# Editing a minibinder against an archaeal iron-dependent repressor domain

The target was an archaeal protein containing an iron-dependent repressor metal-binding and dimerisation domain.

Target sequence: MITRVESEILLFAYEKYLSEEPLITPGEVAEVRKISRPAAQAHLKKLSSRGMGRYFRNKGFAIGEGGRAYCRHLIRKHRILETYLCRVLGLPLEKACEEAHNLQYHASEELVERLCEVSGNPSRCPHGLEIPGRV

Starting binder: MSLRERALAEMTPEDRAAFERLERMMENGAPASEILAELEEMMDNTTNMRVFNFFHKIYEAVLEAKRRQ

In silico complex, binder last:
Amino acid sequence: MITRVESEILLFAYEKYLSEEPLITPGEVAEVRKISRPAAQAHLKKLSSRGMGRYFRNKGFAIGEGGRAYCRHLIRKHRILETYLCRVLGLPLEKACEEAHNLQYHASEELVERLCEVSGNPSRCPHGLEIPGRV
Amino acid sequence: MSLRERALAEMTPEDRAAFERLERMMENGAPASEILAELEEMMDNTTNMRVFNFFHKIYEAVLEAKRRQ
């Protein structure tokens, strides 16, 4: 099971991949996550062993297709939850984003897909960002 | 200036030799597994981040092509 900490690291790596600077270092992860550099390195090596990407000795981690698919799945959950909370329940956008961020780690795929249907199968979230397709 | 052009300009002689070897391997139809192994070594060895990013882009393209087969 991929933890919330590991998921946040993967989302950071995915952002770097999309900006065409795919390598994240243990130092960068340590700073972003407020953890020790050895702990960050351990997380990155574990993610590599789980097929989420590749750890390059003395450089850092680059997210792979396995990790990117996981991130797209998580982002889909976030953006569907955000859309439902904002457009259907009327929460302010900032609050919907905060709630969606917490719920994305606990909501089942079945629940999220039902909420997507109730929300009208949106293609974009309230921030105007594309909702990734089903994995 | 493209990532390719920038990376080529910043390669050390060692990076350039490895890249030229990679190009010959690809031209000669080397198996994807051999291409990927060479790219892994190249990424491990380079000390220039732009060169790393360029090699990594090629690496991901080869991985994607292999997975589609």

All structures and binding effects described here were predicted by computation, not measured in a laboratory.

## The target's loops at Glu20 and Arg57

The predicted effect of Asn53→Arg, in binder helix 4, was about neutral. Asn53 had only grazed target Glu20, Glu21 and Pro22, whereas arginine formed a salt bridge with Glu20 and lay against Pro22. Binder His56 lost contact with target Ala62, which may have offset the gain. The starting design remained the incumbent.

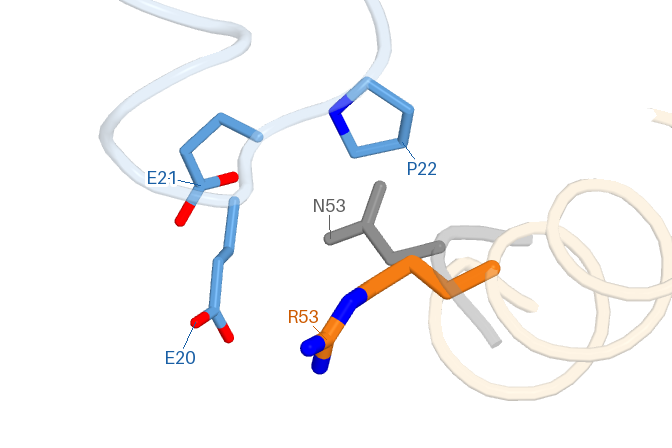
Asn53→Arg near target Glu20, Glu21 and Pro22, with the old side chain gray, the new one orange and target residues blue. These views use one predicted model apiece and draw its polar contacts as dashes; the discussion ignores those that don't recur across predictions.

The Asp44→Gln variant, edited in helix 3, had a higher estimated affinity than the incumbent and replaced it. Asp44 had made a backbone hydrogen bond to target Lys59. Glutamine instead rested on target Arg57 and hydrogen-bonded to its backbone, while binder Asn53 engaged the target's Glu20 backbone and Pro22. The longer, neutral amide probably suited this loop because it can donate a hydrogen bond, which a carboxylate cannot.

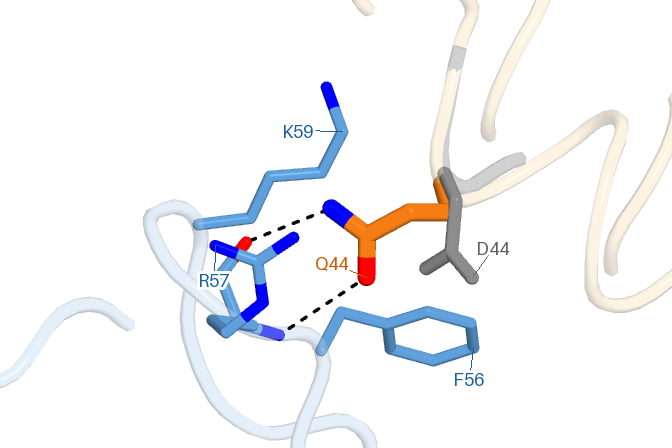
Asp44→Gln beside target Phe56, Arg57 and Lys59.

## Binder helix 4

The His56→Lys edit was predicted to hurt binding and was dropped. Histidine had packed against target Tyr17 and Pro22. Lysine reached Ala62 and the Ile63 backbone instead, but brought its positive charge close to target Arg68. Repulsion and the lost ring packing were both plausible costs.

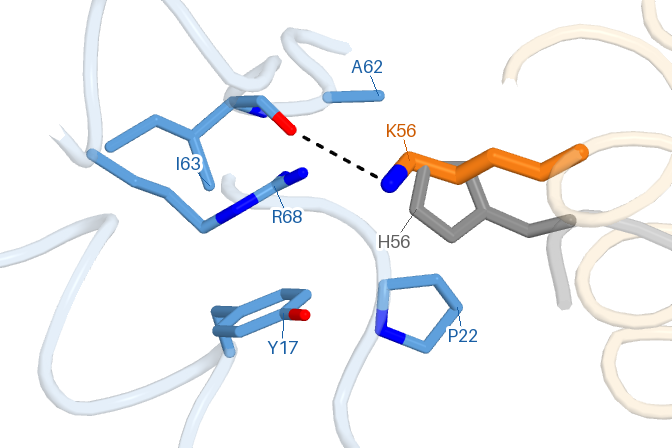
His56→Lys among target Tyr17, Pro22, Ala62, Ile63 and Arg68.

The computed effect of Asn53→Met was positive, making this variant the incumbent. Methionine gave up asparagine's hydrogen bond to the target Glu20 backbone and lay across Glu20 and Pro22. Binder Met49 and Phe52 also closed on Pro22. Given arginine's earlier neutral result, this patch seemed to reward nonpolar packing more than a charge pair.

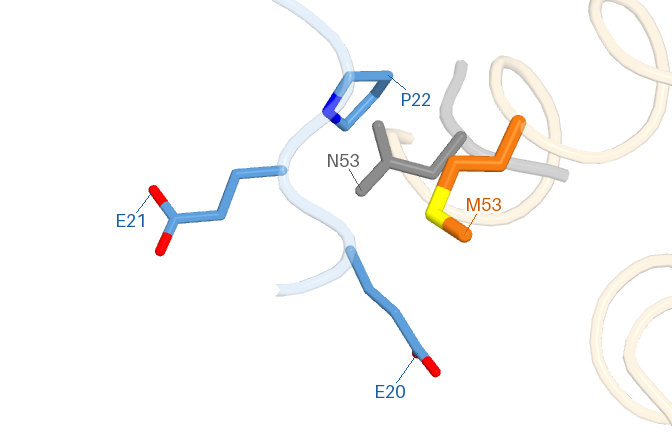
Asn53→Met beside target Glu20, Glu21 and Pro22.

The Glu60→Ala variant's estimated affinity fell far below the incumbent's, and it was discarded. Glu60 had formed a salt bridge with target Arg68 and a hydrogen bond to the Glu65 backbone. A methyl group can make neither, and the variant had no reliable binding pose, suggesting that the acid anchored helix 4.

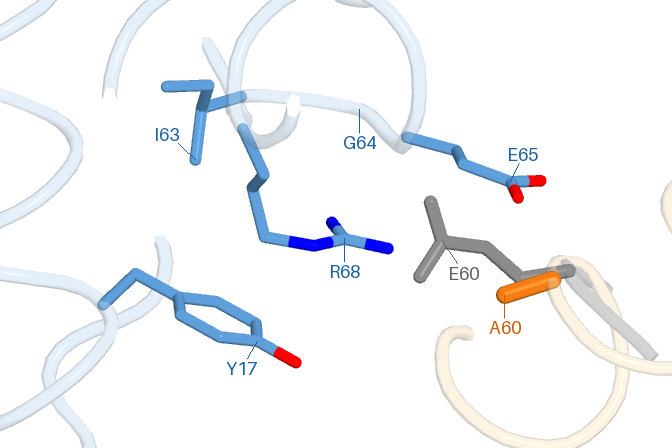
Glu60→Ala with target Tyr17, Ile63, Gly64, Glu65 and Arg68.

## Binder helices 3, 1 and 4

Met43→Phe, in helix 3, was modelled as hurting binding severely and was not kept. Methionine had leaned on target Phe56. With phenylalanine, the complex could not be placed with confidence. A rigid, bulky ring may not have fitted where a flexible chain did.

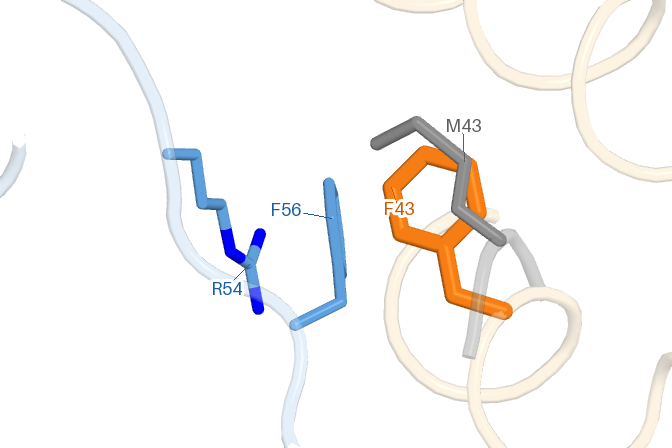
Met43→Phe near target Arg54 and Phe56.

The expected effect of Met43→Gln on binding was positive, and the edit was carried forward. Glutamine preserved the packing on target Phe56 and added a hydrogen bond to Arg54. Binder His56 also gained hydrogen bonds to target Arg54 and the Ile63 backbone, and Met53 moved from target Glu20 toward Tyr17. A slim chain with a polar tip apparently suited a site bordered by both a ring and a charge.

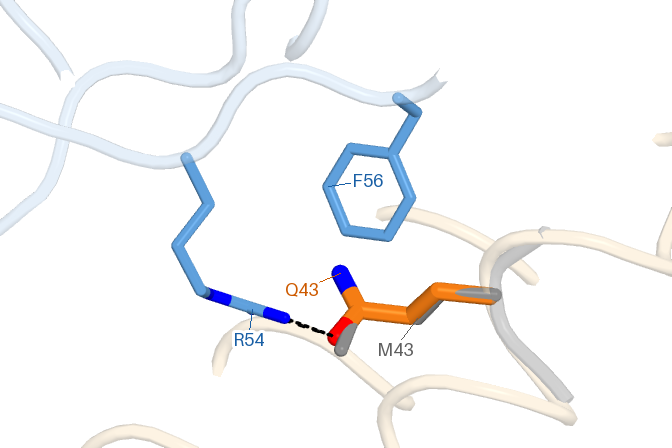
Met43→Gln near target Arg54 and Phe56.

The Arg6→Glu/Gln43→Pro variant had a far lower estimated affinity than the incumbent and was rejected. No dependable pose emerged. Arg6, in helix 1, had paired with target Glu20, which an acid would be expected to repel. Proline could not supply Gln43's hydrogen bond to target Arg54 and may have distorted helix 3. Either edit could have been responsible.

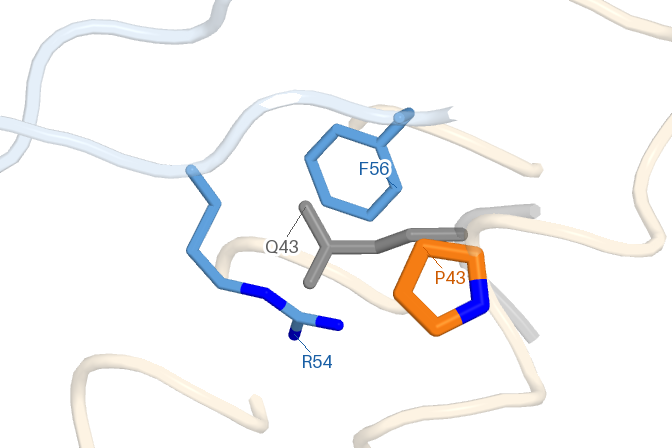
Gln43→Pro beside target Arg54 and Phe56.

Gln44→Glu/Met53→Trp was predicted to hurt binding greatly, so the incumbent stayed. Glu44 still touched target Phe56 but traded the hydrogen bond to the Arg57 backbone for a backbone bond to Lys59, much like the original aspartate. Trp53 met the same target residues as methionine, Tyr17 and Pro22. Elsewhere, salt bridges from binder Arg6 to target Glu20 and from binder Glu40 to target Arg54 disappeared. The new acid and the larger ring could not be judged separately.

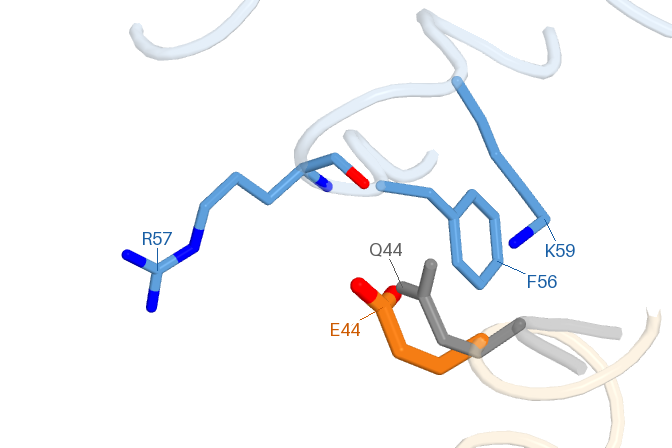
Gln44→Glu with target Phe56, Arg57 and Lys59.

## Around the target's strands and Arg68

The modelled effect of His56→Gln/Glu60→Asp, both in helix 4, was positive, and the pair entered the incumbent. Gln56 retained histidine's hydrogen bond to target Arg54 but let go of Ala62 and Ile63. Asp60 kept the salt bridge with target Arg68 while losing Gly64 and the Glu65 backbone. The reduced contacts did not explain the gain, and neither edit could be credited alone.

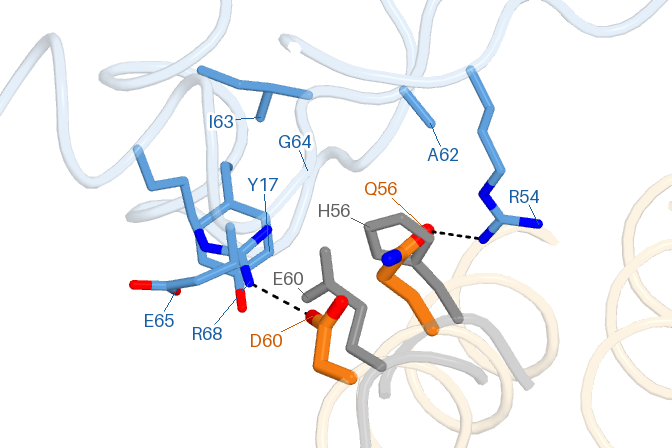
His56→Gln/Glu60→Asp with target Tyr17, Arg54, Ala62, Ile63, Gly64, Glu65 and Arg68.

The Gln44→Asp variant's affinity was estimated to be lower than the incumbent's, so glutamine stayed. Restoring aspartate preserved packing on target Phe56 but again exchanged the Arg57 backbone hydrogen bond for a backbone bond to Lys59. This strengthened the inference that position 44 benefited from an amide able to reach Arg57.

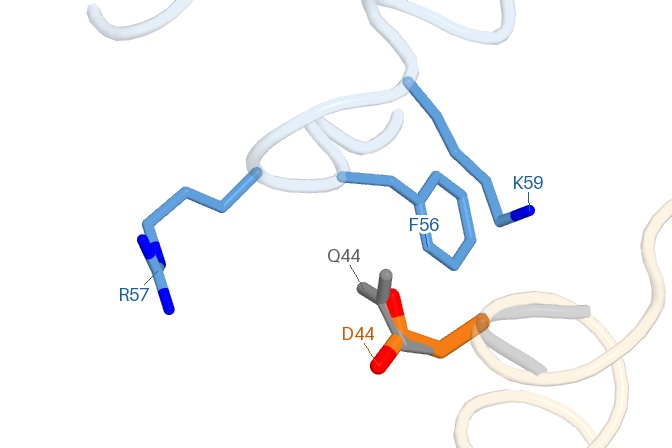
Gln44→Asp beside target Phe56, Arg57 and Lys59.

Phe52→Leu, in helix 4, was computed to hurt binding sharply and was set aside. The phenyl ring had spanned target Pro22, Leu23, Phe56 and Ala62. Leucine reached only Pro22 and Leu23, probably leaving the strand side of this hydrophobic patch unfilled.

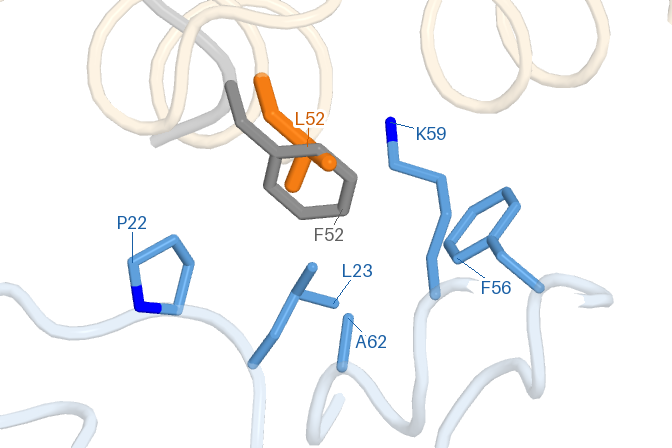
Phe52→Leu among target Pro22, Leu23, Phe56, Lys59 and Ala62.

The predicted effect of Leu39→Ile, in helix 3, was roughly neutral, and leucine was retained. Neither side chain made lasting contact with the target, consistent with a conservative swap mattering little.

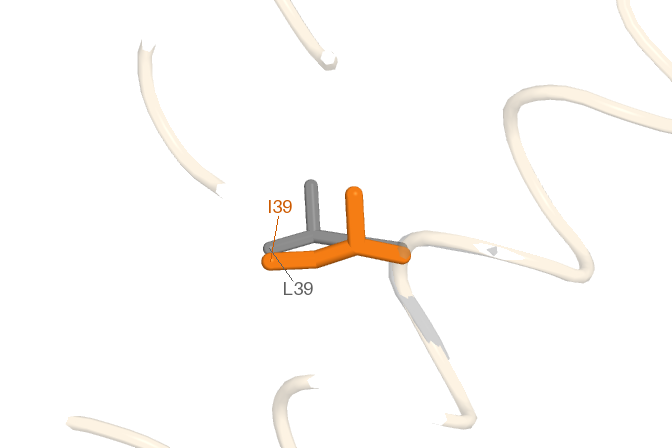
Leu39→Ile, with no target residue close enough to be drawn.

The Phe52→Tyr variant's estimated affinity was far below the incumbent's, and it was not adopted. The binder shifted: tyrosine lay on target Arg54, Phe56 and Ala62, leaving Pro22 and Leu23. Binder Gln43 and Gln44 both came off target Phe56. The added hydroxyl probably fitted poorly in the nonpolar patch, and new backbone hydrogen bonds to target Arg54 evidently did not compensate.

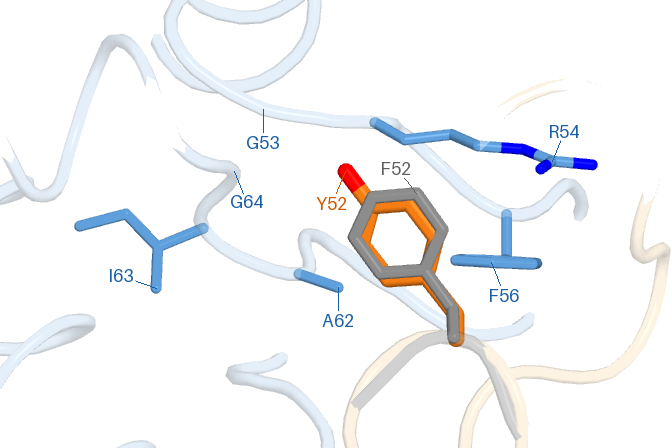
Phe52→Tyr with target Gly53, Arg54, Phe56, Ala62, Ile63 and Gly64, the old binder laid onto the new pose.

Gln56→Met was expected to hurt binding and was left out. Methionine settled against target Tyr17 and Pro22, forfeiting glutamine's hydrogen bond to Arg54. That polar link seemed to be worth more here than extra nonpolar contact.

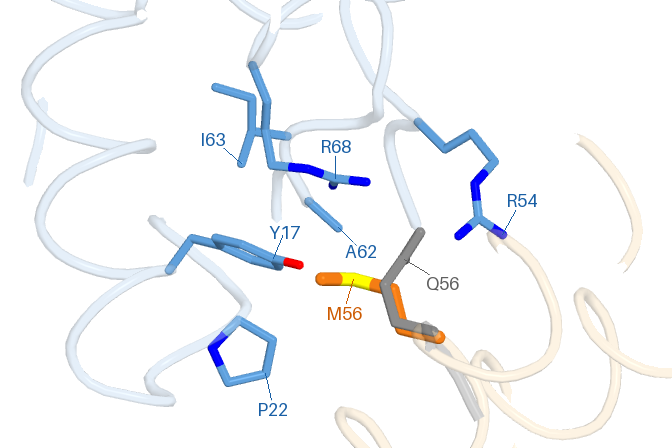
Gln56→Met among target Tyr17, Pro22, Arg54, Ala62, Ile63 and Arg68.

The computed effect of Glu40→Ala/Tyr59→Phe, in helices 3 and 4 respectively, was strongly negative, and the incumbent was unchanged. Both original residues had rested on target Arg54. Ala40 made no persistent contact, while Phe59 met target Glu65. The binder shifted, losing Gln43's hold on target Phe56 and Arg6's salt bridge with target Glu20. Lost support around Arg54 was a likely cause, though neither edit was isolated.

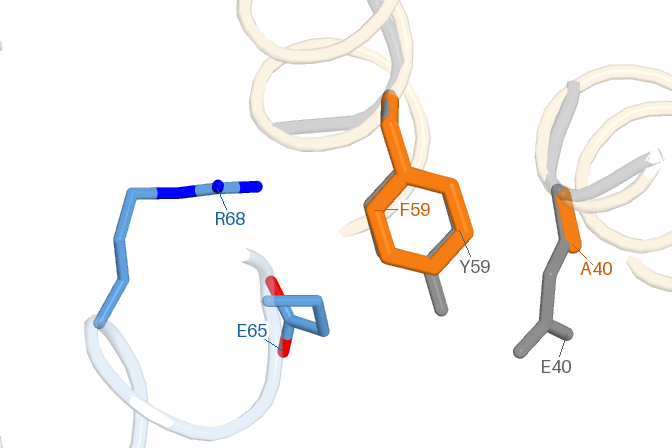
Glu40→Ala/Tyr59→Phe with target Glu65 and Arg68, the old binder laid onto the new pose.

## The resulting interface

The best design carried Met43→Gln/Asp44→Gln/Asn53→Met/His56→Gln/Glu60→Asp. It was predicted to bind far better than the starting design, with a confidently modelled interface.

Final binder: MSLRERALAEMTPEDRAAFERLERMMENGAPASEILAELEEMQQNTTNMRVFMFFQKIYDAVLEAKRRQ

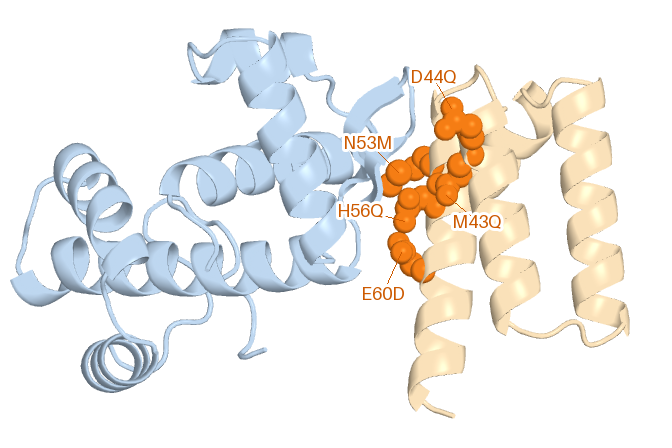
The whole final complex, with the target pale blue, the binder pale orange and side chains that differ from the start as orange spheres.

The predictions favored a nonpolar center with well-placed polar contacts around it. Binder Phe52 covered target Pro22, Leu23, Phe56 and Ala62, flanked by Met49 on Pro22 and Leu23 and by Met53 on Tyr17 and Pro22. Neutral amides suited binder positions 43 and 56, which hydrogen-bonded to target Arg54, and position 44, which reached the target's Arg57 backbone. Position 60 called for an acid facing target Arg68.

Binder Glu40 and Tyr59 on target Arg54, and binder Arg6 paired with target Glu20, looked worth preserving, although they were changed only in paired edits. Hydrogen bonds from binder Thr46 to target Lys59 and from binder Lys57 to target Tyr17 were present but untested.

In the binder, the predictions disfavored leucine or tyrosine at 52, phenylalanine at 43, aspartate at 44, lysine or methionine at 56, and removal of the acid at 60.